# Reshaping a Helical Minibinder for a *Sphingomonas* Response Regulator

The target is a response regulator from *Sphingomonas*, shown here as a sequence that may be only one of its domains.

Target sequence: MTVRTLLIDDDPDTRAIVALALDLHPDFAVAAVSRLDAADTLRRGVDAFDLILLDMKTSDMSAGALVGTVRQWSSSAAIPVLILSPKHSDAERSYRSAGAQGVIAKPFDPVALPDRVLDMLEPFGAPARRSAG

Starting minibinder, 93 residues: SKEESEEEEKILEKFKFYMLKVFRFFYSKGYSLSSEEGKREFVEYLRNNPEELEIYKELYRDVKERGLGKVKSPLVKFAFEYLKELMEEFERQ

Modelled complex:
């Protein structure tokens, strides 16, 4: 099972790091775009994706507004949105209130990132790795 | 040929793995990839770790000689140009 992932990230360094980490993992297929290209990408093929990763900076607007914008771009699909967020305890509640499925604080270990993403998606049909059921 | 294609995939997988280690080095220390201080620090790390240095040299050579850094993958192209910059920095120091 392959998680077709859209990475929305304006920072070319973080975009390269995250894209490379996911590309190396057999359960991921990743497409990385800037925020400027994200709306057109989702309009052309929202059904092509199983996950949106949205990278946030400390200088970003209100977390809720940006997550809401991404949800608007993907409105015809219930695609989970995970946030890569600057470290701050209050931001997670704001992102979740705006519709995010979870938050990964920066800095993160890029080697561990794919498995952490899979763990956060596990409630939505993860294979029975621990238990046959 | 299937054998050549399989060998190329092995080279690319190893290359991607080691380039992730490079990017992890920068990310964990808070350097942007354009940081000259970060590049100097990574090169110093390689000078103190000659077995790993040889791996990066071999990967650079293998990817370059097979033209894999010019394939249509923007990610591989970016990583290859970055490794090229690091090898050039190593030679200057």
């Amino acid at each position: 099972m392959t998680v077709r992932t859209l990475l929305i990230d304006d920072d070319p360094d973080t975009r390269a790091i995250v894209a490379l980490a996911l590309d190396l993992h057999p359960d991921f297929a990743v497409a990385a775009v800037s925020r400027l290209d994200a709306a057109d990408t989702l309009r052309r093929g929202v059904d092509a994706f199983d996950l949106i990763l949205l990278d946030m900076k400390t200088s970003d607007m209100s977390a809720g507004a940006l997550v809401g914008t991404v949800r608007q771009w993907s409105s015809s699909a219930a695609i989970p949105v995970l946030i890569l967020s600057p470290k701050h305890s209050d931001a997670e509640r704001s992102y979740r209130s705006a519709g995010a499925q979870g938050v990964i604080a920066k800095p993160f270990d890029p080697v561990a990132l794919p498995d952490r993403v899979l763990d956060m998606l596990e409630p939505f049909g993860a294979p029975a790795r621990r238990s046959a059921g | 040929s299937k054998e050549e294609s399989e060998e190329e995939e092995k080279i690319l997988e190893k290359f991607k793995f080691y380039m992730l280690k490079v990017f992890r080095f920068f990310y964990s220390k808070g350097y942007s990839l354009s940081s000259e201080e970060g590049k100097r620090e990574f090169v110093e790390y390689l000078r103190n770790n000659p077995e790993e240095l040889e791996i990066y040299k071999e990967l650079y050579r293998d990817v370059k000689e097979r033209g894999l850094g010019k394939v249509k993958s923007p990610l591989v192209k970016f990583a290859f140009e970055y490794l090229k910059e690091l090898m050039e920095e190593f030679e200057r120091q």

Every structure and every verdict on binding below was computed, and no experiment stands behind any of them.

## Helix 1 at positions 20, 24, 13 and 16

The first design carried two mutations in the binder's helix 1, Leu20→Ile and Arg24→Glu. Together they were predicted to destabilize the complex strongly, so the starting design remained the reference. There, the binder's Leu20 packed on the target's Leu20, Ala21 and Leu24, while Arg24 formed a salt bridge with the target's Asp109 and lay against Pro110 and Val111. The variant had no reliable modelled placement, so its new contacts cannot be read. A likely factor is charge: Glu24 would put a negative group where a positive one had faced an aspartate.

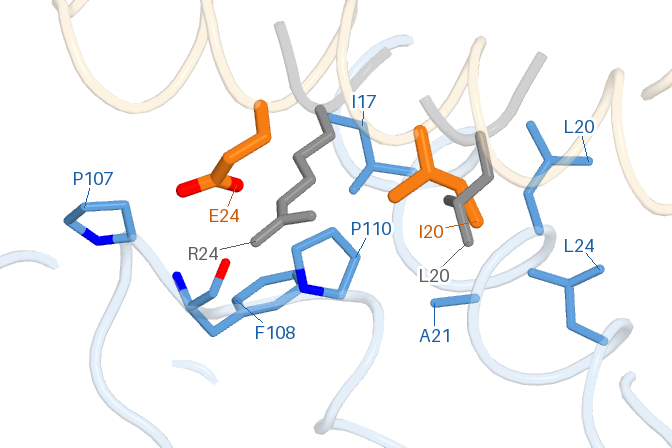
Leu20→Ile and Arg24→Glu, with the old side chains gray, the new ones orange, and the target's Ile17, Leu20, Ala21, Leu24, Pro107, Phe108 and Pro110 blue. These views use one predicted model apiece and draw its polar contacts as dashes; the text follows the consensus of the predictions, so the two can differ.

The next design changed Glu13→Ile and Lys16→Leu, also in helix 1. This pair, too, was predicted to destabilize the complex by a wide margin, and the reference stood. Glu13 had made only slight contact with the target's Leu24. Lys16 had done more, packing on the target's Leu20 and Leu24 and pairing its charge with Asp23. Again the variant could not be placed with confidence. Leucine can offer a greasy surface but no charge, so the missing partner for Asp23 may have mattered.

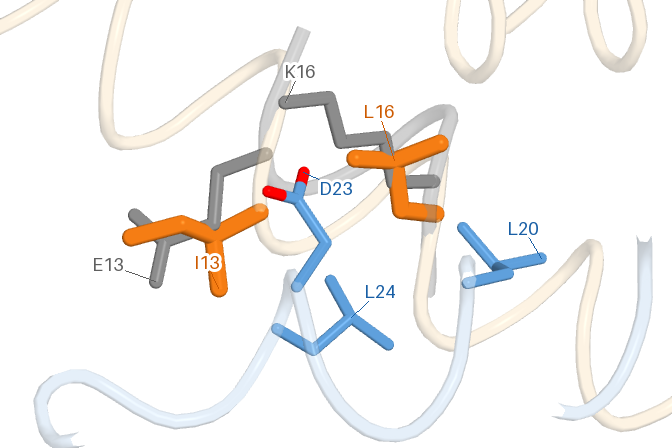
Lys16→Leu and Glu13→Ile near the target's Leu20, Asp23 and Leu24.

## Helix 1 and the loop that follows it

Phe23→Val, in helix 1, was combined with Leu33→Lys, in the loop after it. The complex was predicted to be strongly destabilized, and neither mutation was kept. In the reference, the binder's Phe23 packed on the target's Ile17 and Leu20. Leu33 packed on the target's Asp13 and also held it through a hydrogen bond from its own backbone. No dependable pose was available for the variant. Valine is much smaller than phenylalanine and may have filled the space near Ile17 and Leu20 poorly, though the change at position 33 could equally be responsible.

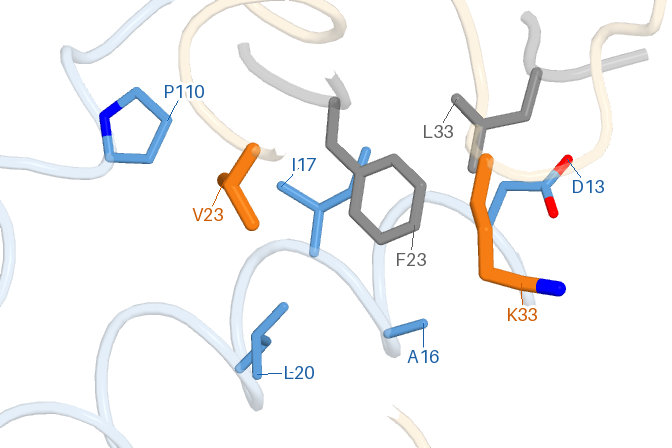
Phe23→Val and Leu33→Lys near the target's Asp13, Ala16, Ile17, Leu20 and Pro110.

The following design returned to the same two regions with Phe17→Arg in helix 1 and Ser32→Pro in the loop. This time the pair was predicted to stabilize the complex, and both mutations were carried into a new reference. The binder's Phe17 had only grazed the target's Leu24, whereas Arg17 packed on it. Pro32 kept the same faint contact with the target's Asp13 that Ser32 had made. Arginine's long side chain may suit this spot because it can cover a leucine and still carry a charge, but the share owed to Pro32 is unknown.

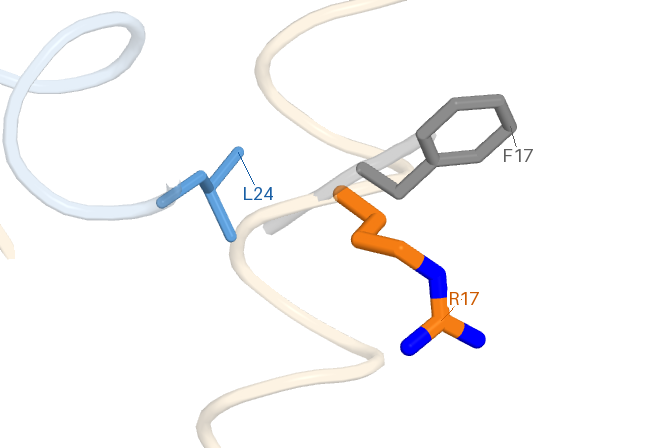
Phe17→Arg beside the target's Leu24.

## Both ends of helix 1

Two further helix 1 mutations, Glu13→His and Val22→Ala, were added to that reference. They were predicted to stabilize the complex, and both were retained. The contacts offer little explanation. His13 touched the target's Leu24 as lightly as Glu13 had, and position 22 had no lasting contact with the target before or after the change.

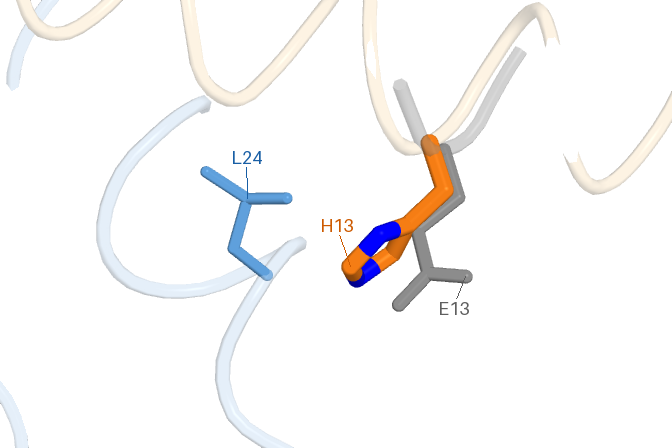
Glu13→His beside the target's Leu24.

The next design tested His13→Met with Tyr27→Leu, near opposite ends of the helix. It was predicted to destabilize the complex strongly, and the reference did not change. Met13 actually gained packing on the target's Leu24, and the binder's Leu20 gained contact with Pro110. At position 27, however, Tyr had packed on the target's Ile17, Pro107, Phe108 and Pro110, and Leu kept only Pro110. The loss of a broad aromatic ring probably outweighed the gains.

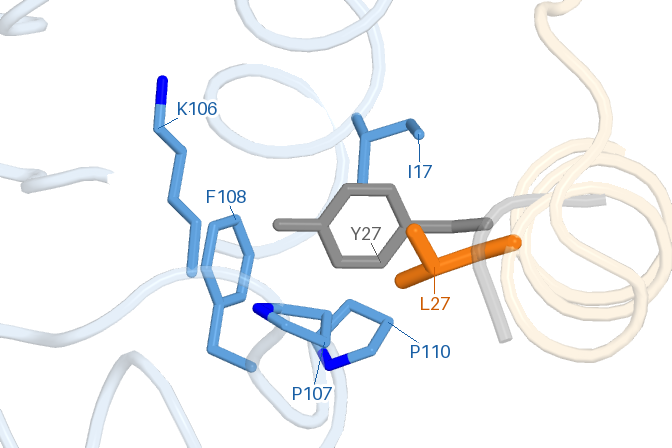
Tyr27→Leu near the target's Ile17, Lys106, Pro107, Phe108 and Pro110.

Lys16→Ala and Arg17→Tyr then altered two neighboring residues. The pair was predicted to be severely destabilizing, and neither was adopted. In the reference, the binder's Lys16 packed on the target's Leu20, Asp23 and Leu24 and formed a salt bridge with Asp23, while Arg17 covered Leu24. The variant's own pose was too uncertain to show what replaced them. Alanine has neither the reach nor the charge of lysine, which is a reasonable partial explanation.

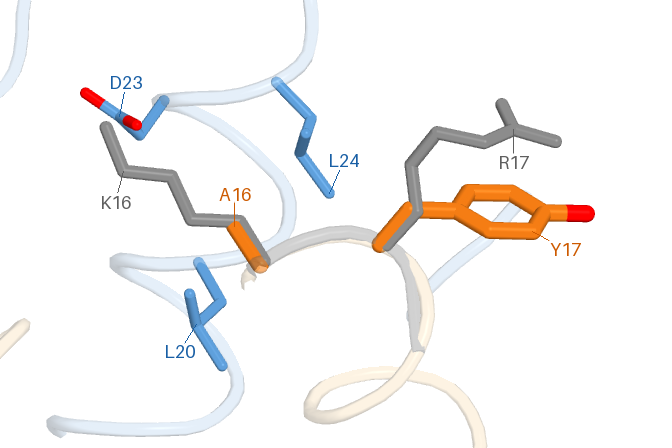
Lys16→Ala and Arg17→Tyr, laid onto the earlier design's pose near the target's Leu20, Asp23 and Leu24.

## Position 23 and the last turns of helix 1

Phe23→Met and Ser28→Leu came next, both in helix 1. Together they were predicted to stabilize the complex, and the reference now included them. Met23 preserved the packing of Phe23 on the target's Ile17 and Leu20. Ser28 had made no steady contact, but Leu28 lightly touched the target's Pro107, Phe108 and Asp109. The added greasy surface at position 28 may have helped, although the two mutations were never separated.

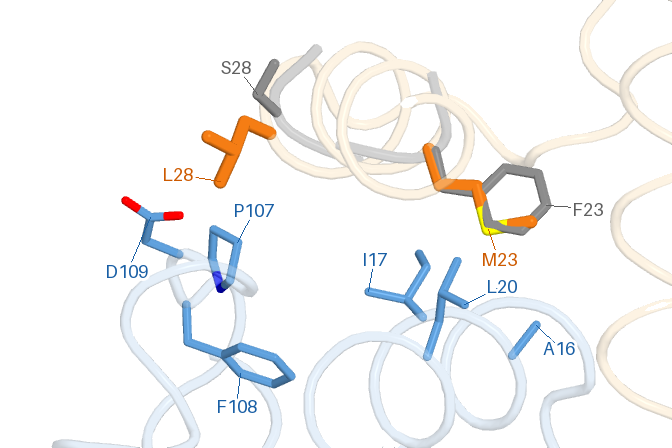
Phe23→Met and Ser28→Leu near the target's Ala16, Ile17, Leu20, Pro107, Phe108 and Asp109.

## Arg24 with helix 4 and the loop

One design joined Arg24→Tyr in helix 1 to Leu75→Ala in helix 4. It was predicted to destabilize the complex, and the reference was unchanged. Tyr24 made more contacts than Arg24, packing on the target's Ile17, Pro107, Phe108 and Pro110, with a side-chain hydrogen bond to the backbone of Phe108. But it gave up the salt bridge to Asp109. Ala75 no longer reached the target's Ala16, and the binder's Tyr27 lost its packing on Ile17 and Phe108. The lost charge pair may be one reason the extra contacts were not enough.

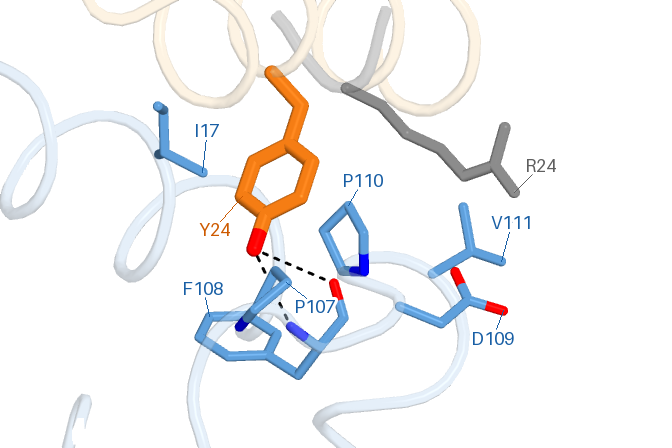
Arg24→Tyr near the target's Ile17, Pro107, Phe108, Asp109, Pro110 and Val111.

Arg24→Tyr was then paired with Leu33→Asn in the loop. This combination was predicted to destabilize the complex strongly and was set aside. Tyr24 packed on the target's Phe108 and Pro110, again without the link to Asp109. Asn33 held no steady contact, so both the packing on Asp13 and the backbone hydrogen bond to it disappeared. The binder's Lys16 also lost its packing on Asp23 and Leu24. With anchors missing at two places, the large predicted penalty is unsurprising, but it cannot be divided between them.

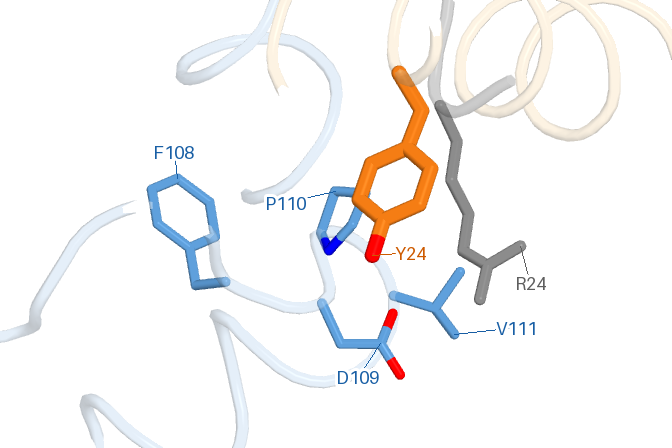
Arg24→Tyr near the target's Phe108, Asp109, Pro110 and Val111.

## Helix 4 and its neighbors on helix 1

Leu28→Phe in helix 1 was tried with Leu75→Phe in helix 4. The two were predicted to destabilize the complex, so the reference kept leucine at both positions. Phe28 improved its own contacts, packing on the target's Phe108, Asp109 and Pro110. Leu75 had packed on the target's Ala16, Ala19 and Leu20, and Phe75 kept only Ala19. The larger ring may have been too bulky to settle among these residues.

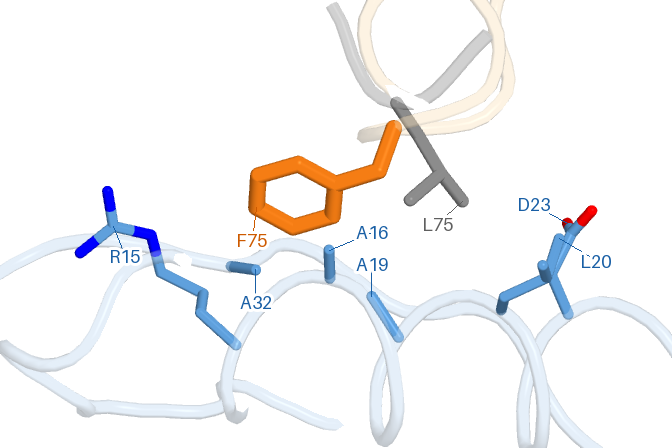
Leu75→Phe near the target's Arg15, Ala16, Ala19, Leu20, Asp23 and Ala32.

Lys16→Leu returned, now with Tyr27→Phe. The outcome was a predicted destabilization, and neither mutation entered the reference. Phe27 kept every packing contact of Tyr27, on the target's Ile17, Pro107, Phe108 and Pro110. Leu16 still packed on Leu20 and Leu24 but lost Asp23, salt bridge included. The contacts therefore point toward position 16, though the removal of tyrosine's polar hydroxyl cannot be ruled out.

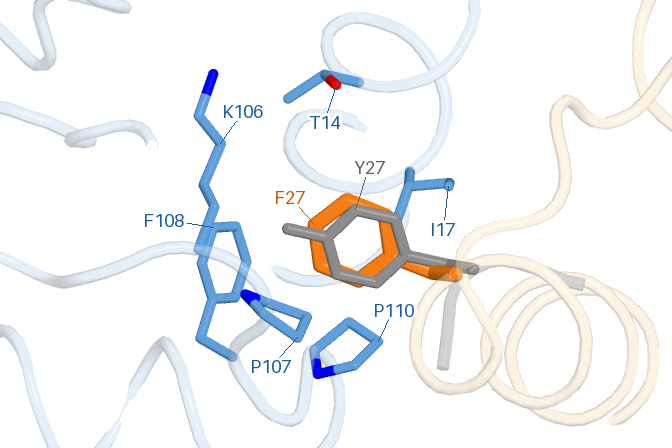
Tyr27→Phe near the target's Thr14, Ile17, Lys106, Pro107, Phe108 and Pro110.

Position 16 changed again in Lys16→Phe, combined with Leu75→Val in helix 4. The pair was predicted to destabilize the complex strongly, leaving the reference in place. Phe16 packed on the target's Leu20 and Leu24 but had no charge to offer Asp23. Val75 held only Leu20, having lost Ala16 and Ala19, which fits its smaller size. Either change could have contributed.

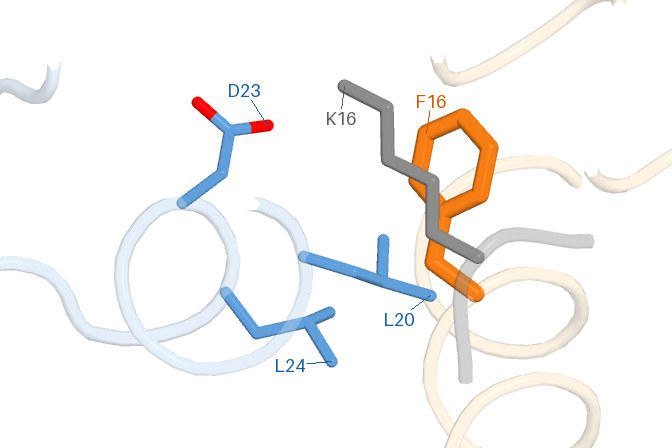
Lys16→Phe near the target's Leu20, Asp23 and Leu24.

## The middle of helix 1

Lys16→Ala and Leu20→Val were tested together. They were predicted to destabilize the complex by a large amount, and both were dropped. Ala16 kept only Leu24 of the target residues that Lys16 had engaged. Val20 still packed on the target's Leu20 and Leu24 and gained Pro110, but lost Ala21. The binder's Tyr27 also let go of Ile17. Two shortened side chains, one of them stripped of its charge, plausibly left this surface less well covered.

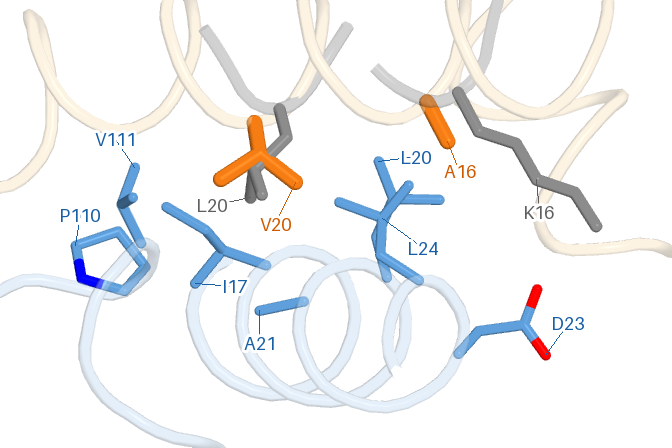
Leu20→Val and Lys16→Ala near the target's Ile17, Leu20, Ala21, Asp23, Leu24, Pro110 and Val111.

The opposite change in size, Leu20→Tyr, was made alongside Leu28→Gln. The result was again a strong predicted destabilization, and the reference held. Tyr20 kept all of Leu20's contacts, added packing on the target's Pro110 and Val111, and formed side-chain hydrogen bonds to their backbones. Meanwhile, the binder's Lys16 lost its packing on Asp23 and Leu24, and Gln28 made no steady contact. The larger tyrosine may have disturbed its neighbors, so a richer set of local contacts did not mean a better complex.

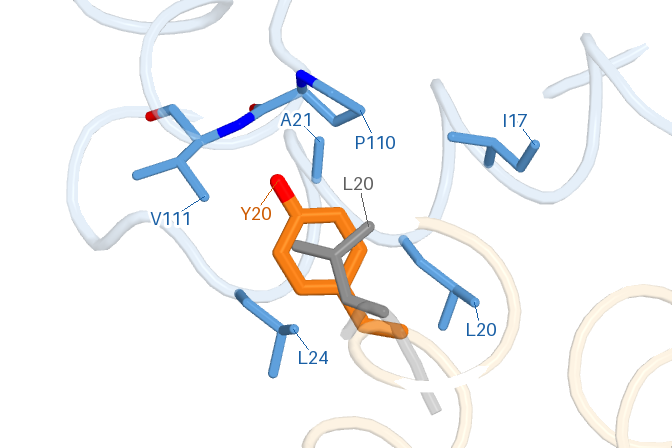
Leu20→Tyr near the target's Ile17, Leu20, Ala21, Leu24, Pro110 and Val111.

## Helix 4 and the loop before it

Ser73→Asp, in the loop, was combined with Leu83→Phe, in helix 4. The pair was predicted to leave the stability of the complex about the same, and the reference was not updated. Neither position had a steady contact with the target before or after mutation, which is consistent with the small effect.

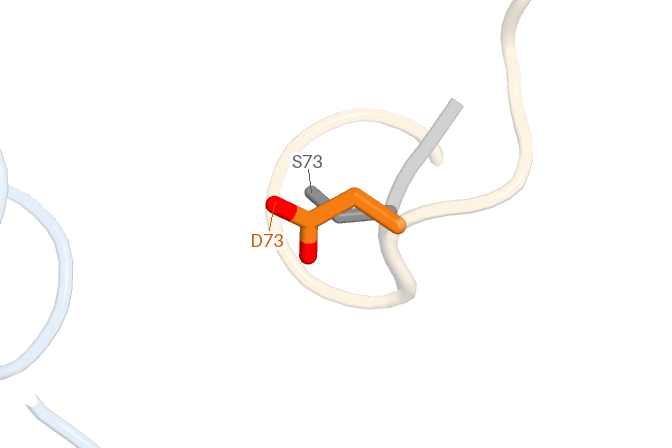
Ser73→Asp, with no target residue close enough to be drawn.

## Helix 1 beside the target's Pro107–Val111 stretch

Arg24→Thr and Tyr27→Ile shortened two helix 1 side chains at once. They were predicted to destabilize the complex strongly, and neither was carried forward. Thr24 still packed on the target's Pro110 but lost the salt bridge with Asp109. Ile27 kept Ile17 and gave up Pro107, Phe108 and Pro110. Less charge and less aromatic surface together offer a plausible account.

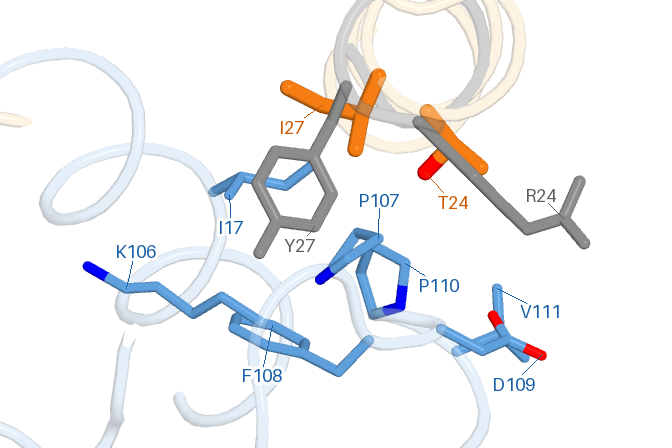
Tyr27→Ile and Arg24→Thr near the target's Ile17, Lys106, Pro107, Phe108, Asp109, Pro110 and Val111.

## The best design

The last reference was therefore the best design overall. It carried Glu13→His, Phe17→Arg, Val22→Ala, Phe23→Met, Ser28→Leu and Ser32→Pro, and was predicted to be far more stable in complex than the starting design.

Best design: SKEESEEEEKILHKFKRYMLKAMRFFYLKGYPLSSEEGKREFVEYLRNNPEELEIYKELYRDVKERGLGKVKSPLVKFAFEYLKELMEEFERQ

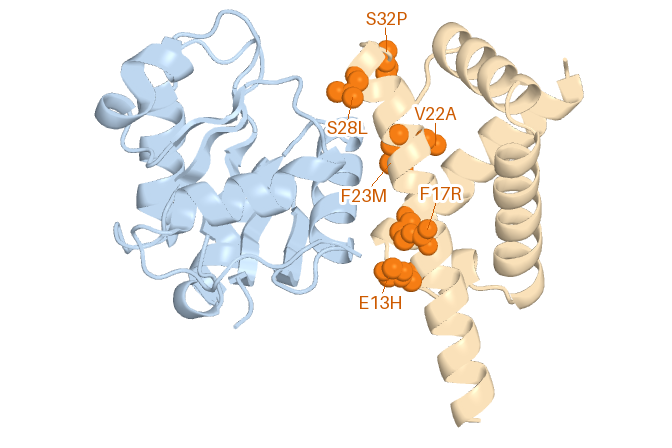
The whole final complex, with the target pale blue, the binder pale orange, and the side chains that differ from the start shown as orange spheres.

## What this target wants from a binder

The predictions favor a helix 1 that combines greasy packing with well-placed positive charge. At binder position 16, lysine could both cover the target's Leu20 and Leu24 and pair with Asp23; designs with Leu, Ala or Phe there all fared worse. At position 24, arginine paired with Asp109, and Glu, Tyr and Thr each appeared only in poorer designs. These charges are worth keeping, even when a replacement offers more packing.

Between them, position 20 favored leucine: Ile, Val and Tyr all came with large predicted losses. Position 23 needs a side chain that reaches Ile17 and Leu20, which Met did. Position 27 favored a broad aromatic, preferably tyrosine, against Ile17 and the Pro107–Pro110 stretch. Arg17 and Leu28 belonged to favorable pairs, and their later replacements did not improve the complex.

Beyond helix 1, Leu33 should keep its hold on Asp13, and Leu75 its fit against Ala16, Ala19 and Leu20; smaller or bulkier residues at 75 all accompanied losses. Phe78 packed on Ala16 but was never mutated, so its importance remains untested.

Because mutations always came in pairs, these are leanings rather than isolated effects. The safest course the predictions suggest is to preserve the charge pairs and the leucine and tyrosine contacts, and to avoid judging a mutation by its number of new contacts alone.